The starting design is a nanobody modelled against a DUF3630 domain-containing protein from Colwelliaceae.

Target sequence: MTNVSKCQLTDDALVLINFNFNWHQDDIRDLATNVFSLLPEHRIIEHIVGADREYYRFKFLSEYLILHFESYSNSCWLEAEDQLENPALAIIATQLNNAIN

Starting nanobody sequence: QVQLQESGGGLVQAGGSLRLSCAASGNISNIYAVGWYRQAPGKERELVASIFRNGNKKYADSVKGRFTISRDNAKNTVYLQMNSLKPEDTAVYYCAATDARRDSSTGIITPVTVYWGQGTQVTVSS

The two are predicted to dock like this:
């Protein structure tokens, strides 16, 4: 079962992720675990916790990507580390959307 | 629906060249991205090269300057020209196409599905 309710790739090379409930800062690790469980062959490189933001840097298809959470706005998004378009983003968005019931 | 068939793999000596072809059953000119990925035994699958609908291209650093991706819309085929091959290029090479729709009013691209080919073996001997 996934917490992801919606997943959208944008022209700005972002994957926007919505969850099926209103989440808070202390939910972030469980939400990240759920997202990563849907991505075969990922490797988490680092996890950084800030005041209002939290992110996971990870590899997928040998591409470096960042999964961001911002609890104030209840926002979650994915981007390539270099912030450029990357076909891994579309593959991730497809895999997350396939998991939505 | 899009089906992808790779061809052009084989055995080649280091320094040699191969051209891989990814033939599609279905129109790939409207596909968001078509790319080549490779996987060697015991290693994760990695992006090698991609061509986007707008014509932009992306290459892995390890192949930049040696590999060239191109698209022939008339033949519904994407090619990977591989020059100056090295033993570390040895892998099964996969073609993948991401079918996606763009909403022009929002700029949202909703991926519909990803199609993978069956793979073609490239072996580079020293």
């Amino acid at each position: 079962m996934t917490n992801v309710s919606k997943c959208q790739l944008t022209d700005d090379a972002l994957v926007l992720i919505n969850f099926n409930f209103n989440w808070h800062q202390d939910d972030i690790r469980d939400l990240a675990t759920n997202v990563f469980s849907l991505l075969p062959e990922h490797r988490i490189i680092e996890h950084i916790v800030g005041a209002d933001r939290e992110y996971y840097r990870f590899k997928f298809l040998s591409e470096y990507l960042i999964l961001h959470f911002e609890s104030y706005s209840n926002s979650c998004w994915l981007e390539a580390e270099d912030q450029l378009e990357n076909p891994a983003l579309a593959i991730i968005a497809t895999q997350l959307n396939n998991a939505i019931n | 629906q899009v089906q992808l068939q790779e061809s052009g793999g084989g055995l080649v000596q280091a320094g040699g060249s191969l051209r891989l072809s990814c033939a599609a059953s279905g129109n790939i000119s409207n596909i968001y991205a078509v790319g080549w990925y490779r996987q060697a035994p015991g290693k994760e699958r990695e992006l090698v090269a991609s061509i986007f609908r707008n014509g932009n291209k992306k290459y892995a650093d390890s192949v930049k300057g040696r590999f060239t991706i191109s698209r022939d819309n008339a033949k519904n085929t994407v090619y990977l020209q591989m020059n100056s091959l090295k033993p570390e290029d040895t892998a099964v090479y996969y073609c993948a196409a991401t079918d996606a729709r763009r909403d022009s009013s929002t700029g949202i691209i909703t991926p519909v599905t990803v199609y993978w080919g069956q793979g073609t073996q490239v072996t580079v001997s020293s």

Numbering runs sequentially along each chain and follows no antibody scheme. The binder's CDR3 lies along the target strand Q8–T10 and reaches the helix bearing A90, I91, A93 and T94. CDR2 covers target E85–P87, while framework residues meet target L61 and E63. All structures and outcomes here are computed, and none is measured. Each mutant is compared with the template, the best design up to that point.

## Mutant 1: I109A

In CDR3, I109 packs against target L9 and shares a backbone hydrogen bond with it. With alanine here, the modelled interface deteriorates sharply. A109 only grazes L9, the hydrogen bond disappears, and binder P111 loses target A93 and T94. The larger hydrophobic side chain probably holds this stretch of the loop in place.

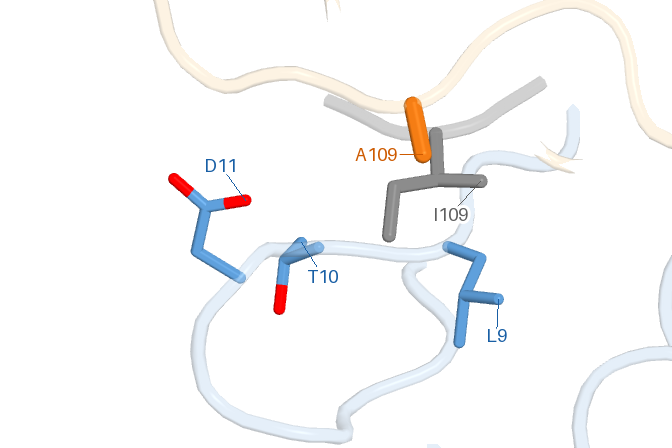
I109A beside target L9, T10 and D11, with the old side chain in gray, the new in orange and target residues in blue. The close-ups each come from a single predicted structure, whose polar contacts are dashed; only those that persist from model to model count as bonds in the text.

## Mutant 2: T98R/G107R

Both positions are in CDR3, where T98 rests on target A90 and G107 lightly brushes target L9, T10 and D11. The predicted effect is strongly negative, and the binder cannot be placed reliably. A long, charged arginine may fit poorly against A90, although either mutation could be responsible.

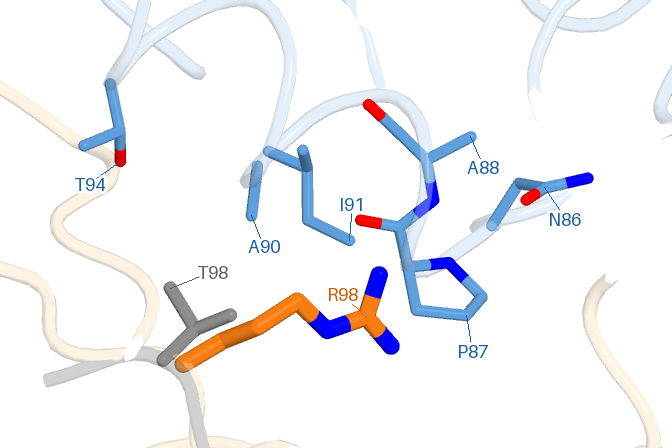
T98R laid onto the template's pose, with target N86, P87, A88, A90, I91 and T94.

## Mutant 3: S29A/P111A

S29 in CDR1 has no consistent target contact, whereas P111 in CDR3 lies against target A93 and T94. This mutant comes out far behind in the prediction, with no dependable binding arrangement. Removing the proline ring from the helix surface is the likelier cause, but it is not tested alone.

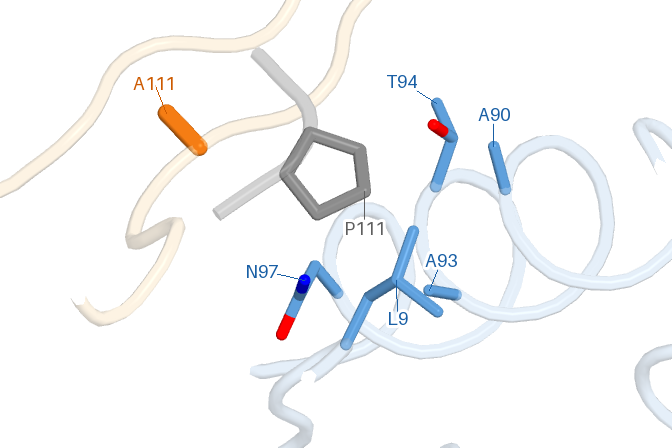
P111A superposed on the template's pose, with target L9, A90, A93, T94 and N97.

## Mutant 4: N56H/P111S

N56 in CDR2 hydrogen-bonds to target E85, and P111 covers target A93 and T94. The pair is computed to be highly unfavorable, and the binder's position is again uncertain. A small, polar serine may cover the helix poorly, and histidine may not reproduce the bond to E85.

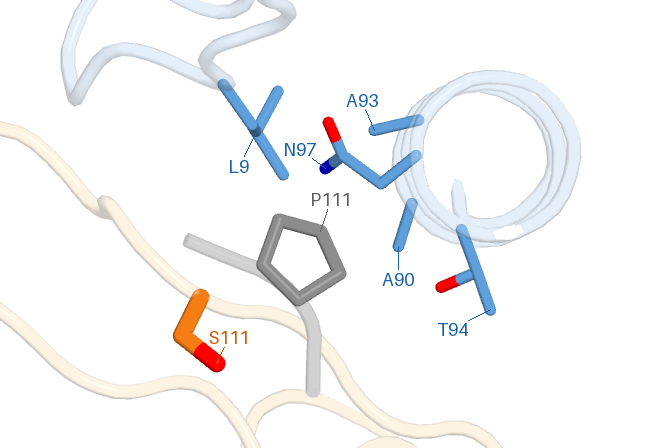
P111S with target L9, A90, A93, T94 and N97.

## Mutant 5: T98V/P111A/T113N/V114L

These CDR3 residues all meet the target helix: T98 at A90, P111 at A93 and T94, T113 marginally at T94, and V114 at I91 and T94. The mutant is predicted to bind more weakly. V98 keeps A90, N113 still grazes T94 and L114 retains only I91, while A111 has no lasting contact. Position 111 is the leading suspect, though the other mutations may contribute.

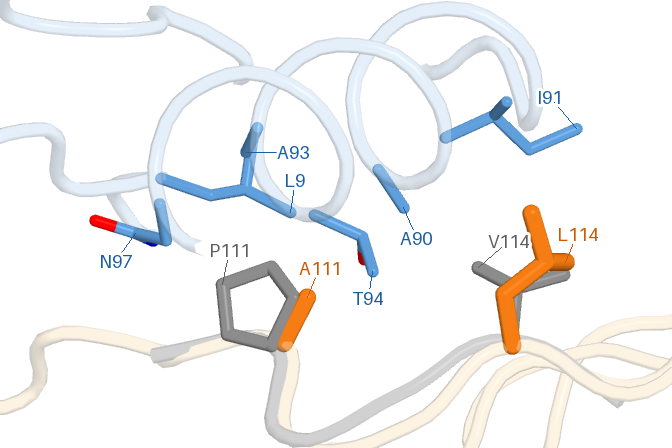
P111A and V114L with target L9, A90, I91, A93, T94 and N97.

## Mutant 6: N54Y

N54 in CDR2 only just reaches target E85. Tyrosine has a large negative predicted effect. Y54 makes no consistent contact with the target, and the contacts do not explain a loss of this size.

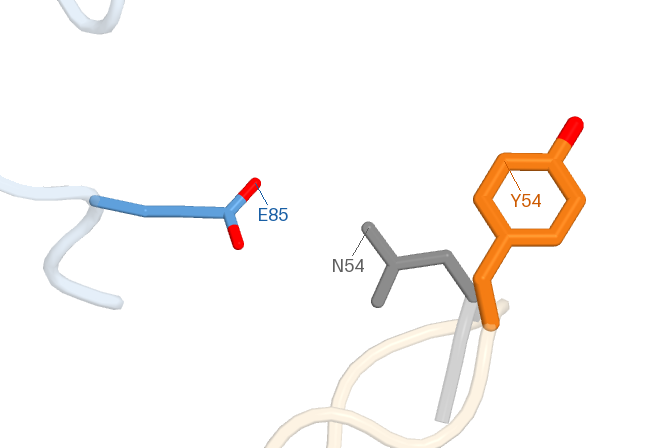
N54Y near target E85.

## Mutant 7: T98V

T98 sits against target A90 on the helix. The modelled interface improves with valine, and this mutant becomes the template. V98 contacts both A90 and I91, and binder R45 gains a backbone hydrogen bond to target E41. Valine keeps threonine's branched shape but replaces its hydroxyl with a methyl group, which probably suits these nonpolar neighbors.

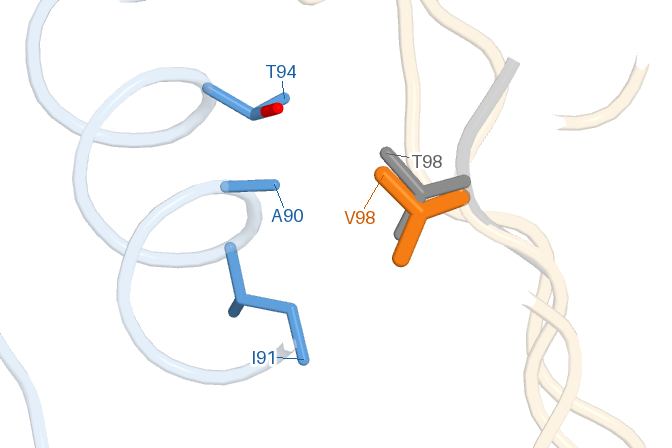
T98V with target A90, I91 and T94.

## Mutant 8: I108L/V114L

In the new template, I108 packs against target Q8, and V114 against target I91 and T94. The double mutant comes out ahead in the prediction, and both leucines are carried forward. L108 spans Q8 and T10, while L114 contacts only I91. Binder T110 and N56 form hydrogen bonds to target Q8 and E85, respectively, although binder Y32 loses one to E85 and V98 loses I91. A better fit along the strand may explain the gain, but neither mutation is isolated.

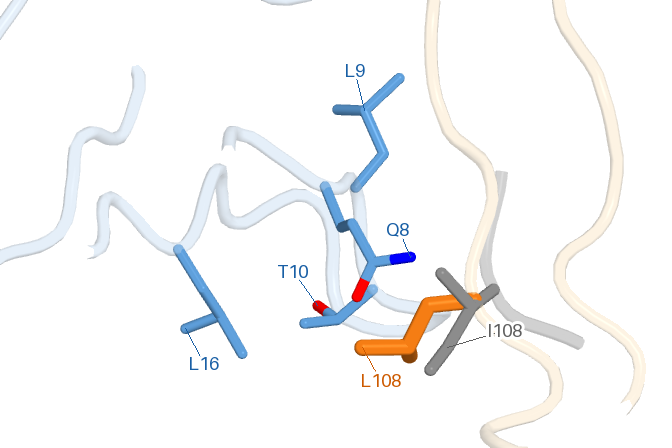
I108L with target Q8, L9, T10 and L16.

## Mutant 9: V98I/P111G/T113S/L114V

V98 contacts target A90, T113 skims T94, and L114 meets I91. P111 now lies against target L9, A90, A93 and T94, with a backbone hydrogen bond to N97. Predicted binding is much weaker for this mutant. I98 adds target P87, V114 adds T94 and S113 remains peripheral, but G111 keeps none of proline's contacts. Glycine offers no side chain and makes the loop more flexible, which plausibly outweighs those additions.

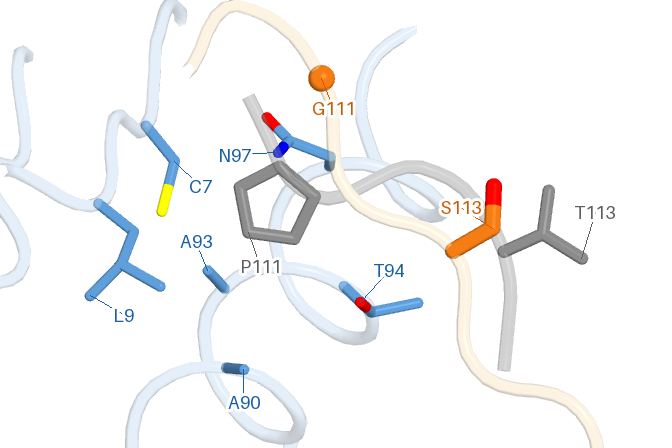
P111G and T113S with target C7, L9, A90, A93, T94 and N97.

## Mutant 10: Y32F/S50W/N56H/V98F

Y32 in CDR1 contacts target L9 and A90, and V98 also meets A90. In CDR2, S50 rests on target P87 and N56 hydrogen-bonds to E85. The modelled interface deteriorates severely, and no trustworthy placement emerges. Large rings at 50 and 98 may crowd the helix, but the four effects cannot be separated.

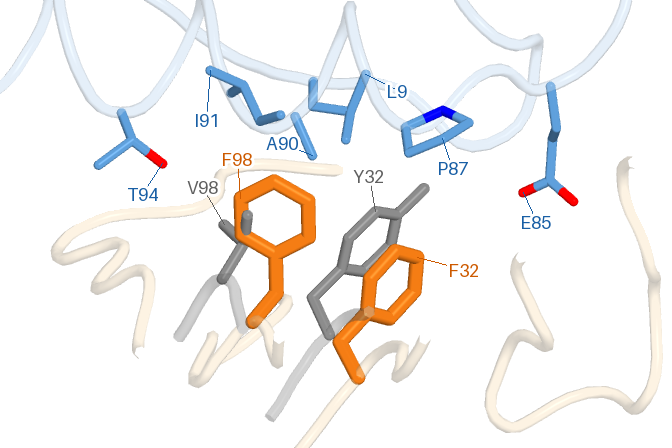
V98F and Y32F with target L9, E85, P87, A90, I91 and T94.

## Mutant 11: A33V/R101I/P111F/T113N

A33 in CDR1 and R101 in CDR3 have no regular target contacts. P111 lies against target L9, A90, A93 and T94 and bonds through its backbone to N97, while T113 brushes T94. This combination is predicted to bind more tightly and becomes the template.

V33 reaches target P87, and F111 preserves all of proline's contacts. I101 stays clear of the target and N113 remains marginal, while binder T106 gains packing and a hydrogen bond with target Q8. Phenylalanine may fill the space between strand and helix more fully, and valine adds nonpolar contact, but the gain belongs to the set as a whole.

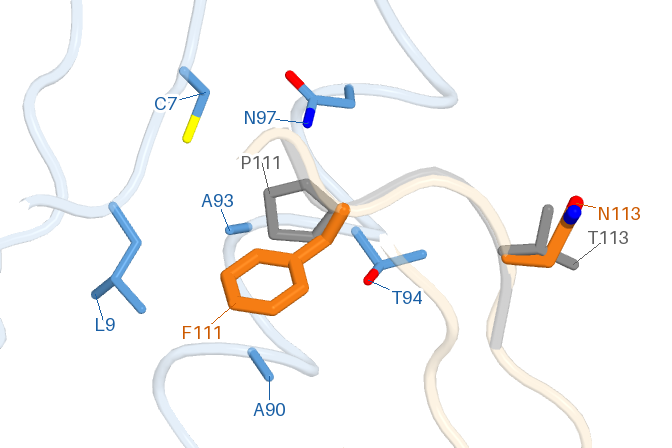
P111F and T113N with target C7, L9, A90, A93, T94 and N97.

## Mutant 12: V98M/L108F

V98 touches target A90, and L108 lies across target Q8 and T10. The predicted effect is negative. Both new residues keep those contacts, and M98 adds target I91 while F108 adds L16. The contacts therefore do not account for the loss, though the bulkier side chains may fit with some strain.

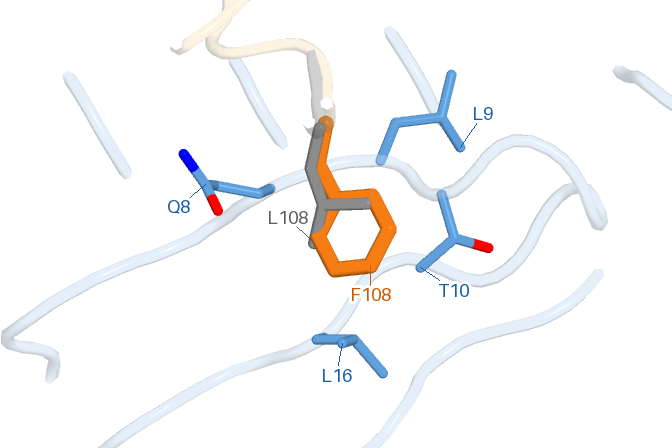
L108F with target Q8, L9, T10 and L16.

## Mutant 13: L108I/L114D

L108 covers target Q8 and T10, and in this template L114 packs against both I91 and T94 of the target. The mutant falls far behind in the prediction. D114 hydrogen-bonds to T94 and target Q95 but gives up I91. I108 loses T10, and binder D103 and T106 lose their bonds to Q8. The new polar bonds probably cannot offset placing a charge beside I91 and loosening the hold on the strand.

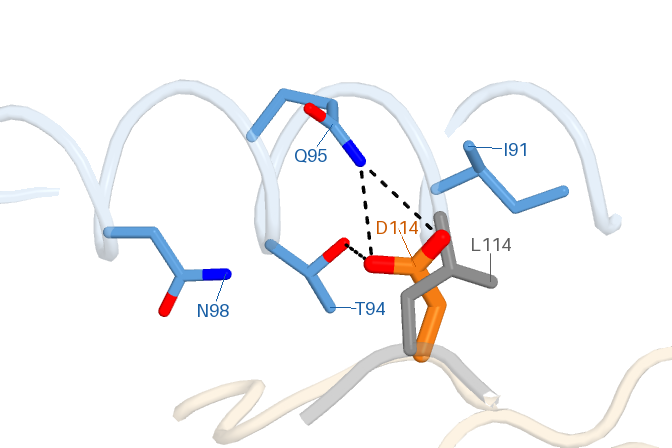
L114D with target I91, T94, Q95 and N98.

## Mutant 14: V33P/V98I

V33 rests on target P87, and V98 on target A90. These mutations are computed to be very unfavorable. I98 keeps A90, but P33 loses P87. Binder Y32 also loses A90, and the backbone bond between binder L47 and target L61 disappears. Proline may distort the end of CDR1 and shift the binder, although a contribution from I98 cannot be excluded.

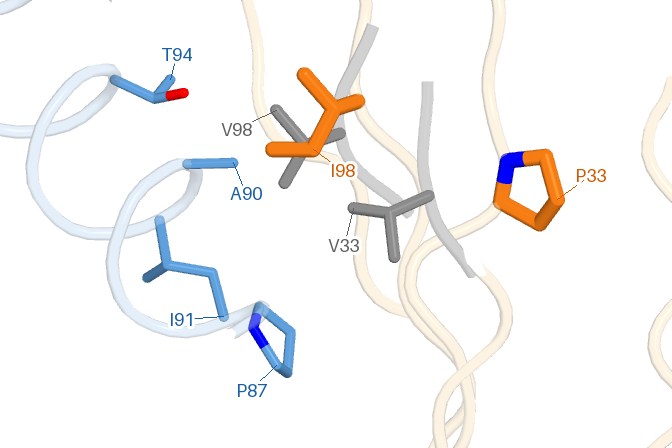
V98I and V33P with target P87, A90, I91 and T94.

## Mutant 15: V98W/T106V/F111S/N113S

V98 meets target A90, T106 packs against and hydrogen-bonds to Q8, and N113 grazes T94. F111 covers target L9, A90, A93 and T94 and has a backbone bond to N97. The predicted effect is heavily negative, leaving no reliable model of the complex. Crowding at 98, loss of the hydroxyl at 106 and loss of the ring at 111 could each contribute.

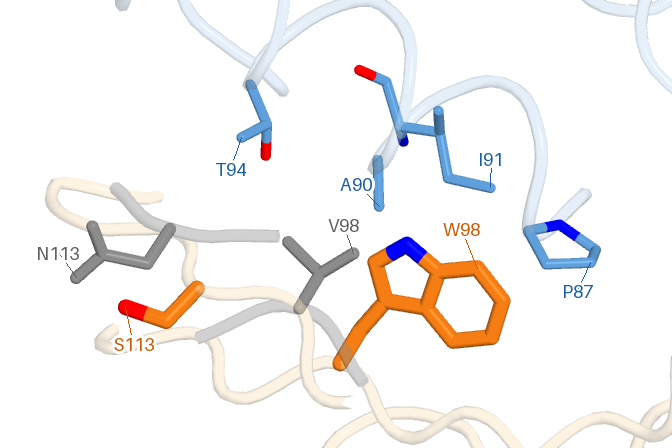
V98W and N113S with target P87, A90, I91 and T94.

## Mutant 16: F111W

F111 bridges target L9 and the helix residues A90, A93 and T94, with its backbone bonded to N97. The tryptophan mutant is predicted to bind far more weakly. W111 touches only N97, and binder D103 and T106 lose their hydrogen bonds to target Q8. The double ring is probably too large for the site and displaces the loop.

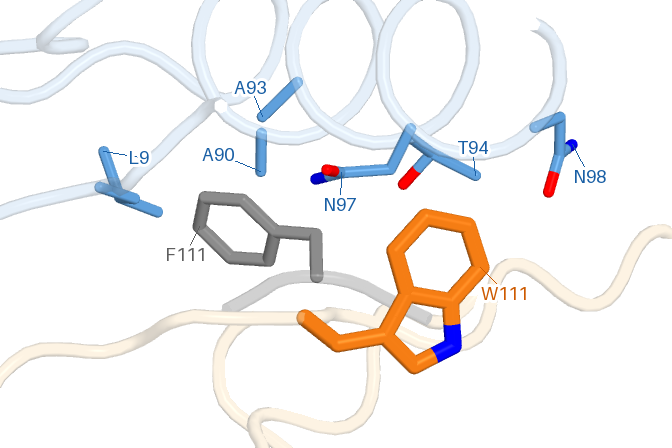
F111W with target L9, A90, A93, T94, N97 and N98.

## Mutant 17: F111Y/L114I

F111 occupies the same site between target L9 and the helix, and L114 contacts target I91 and T94. The modelled interface deteriorates greatly. I114 keeps both contacts, whereas Y111 has no stable contact at all. This points to the tyrosine, whose hydroxyl may find neither room nor a partner in the largely nonpolar site, though it is not tested alone.

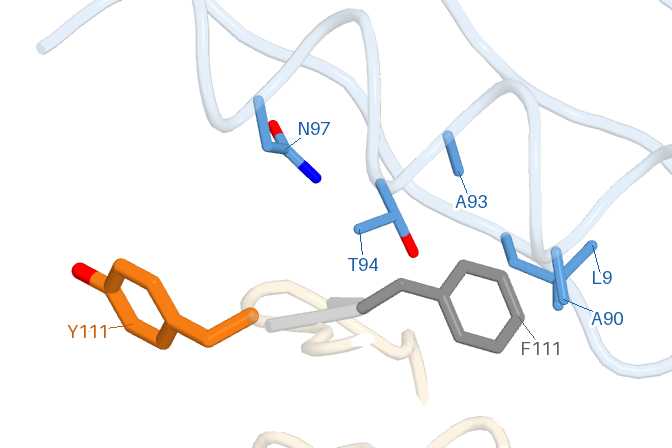
F111Y with target L9, A90, A93, T94 and N97.

## Final design and target preferences

The best design overall is mutant 11, which carries A33V/T98V/R101I/I108L/P111F/T113N/V114L relative to the start. It comes out far ahead of the starting design in the prediction, and its interface is modelled with confidence.

Final nanobody sequence: QVQLQESGGGLVQAGGSLRLSCAASGNISNIYVVGWYRQAPGKERELVASIFRNGNKKYADSVKGRFTISRDNAKNTVYLQMNSLKPEDTAVYYCAAVDAIRDSSTGLITFVNLYWGQGTQVTVSS

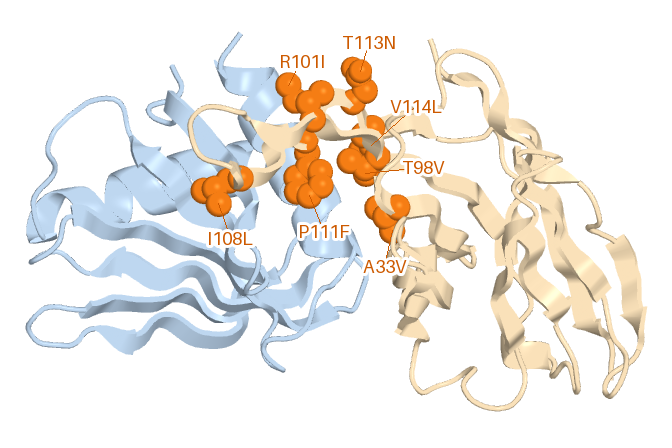
The final complex, with the target in pale blue, the binder in pale orange and the side chains that differ from the start as orange spheres.

The predictions favor a CDR3 that holds the target's Q8–T10 strand and the neighboring helix together. On the strand, binder I109 supplies hydrophobic packing and a backbone bond to L9, L108 covers Q8 and T10, and D103, T106 and T110 hydrogen-bond to Q8. Between strand and helix, position 111 appears to need a nonpolar ring of limited size, with phenylalanine in the best design and proline also fitting. Along the helix, the models favor modest aliphatic residues: binder V33 on target P87, V98 on A90, and L114 on I91 and T94.

The remaining contacts are retained from the start and are less thoroughly tested. Binder Y37, R45 and L47 meet target L61, F52 covers E85–P87, N56 bonds to E85, and K58 forms a salt bridge with E63.

The single mutants argue against alanine at binder position 109, tyrosine at 54 and tryptophan at 111. Combined mutants suggest, less directly, avoiding small residues or tyrosine at 111, anything larger than valine at 98, a negative charge at 114 and proline at 33. Overall, the predictions favor nonpolar side chains sized closely to this surface, with polar groups placed where target Q8, E63 and E85 can pair with them.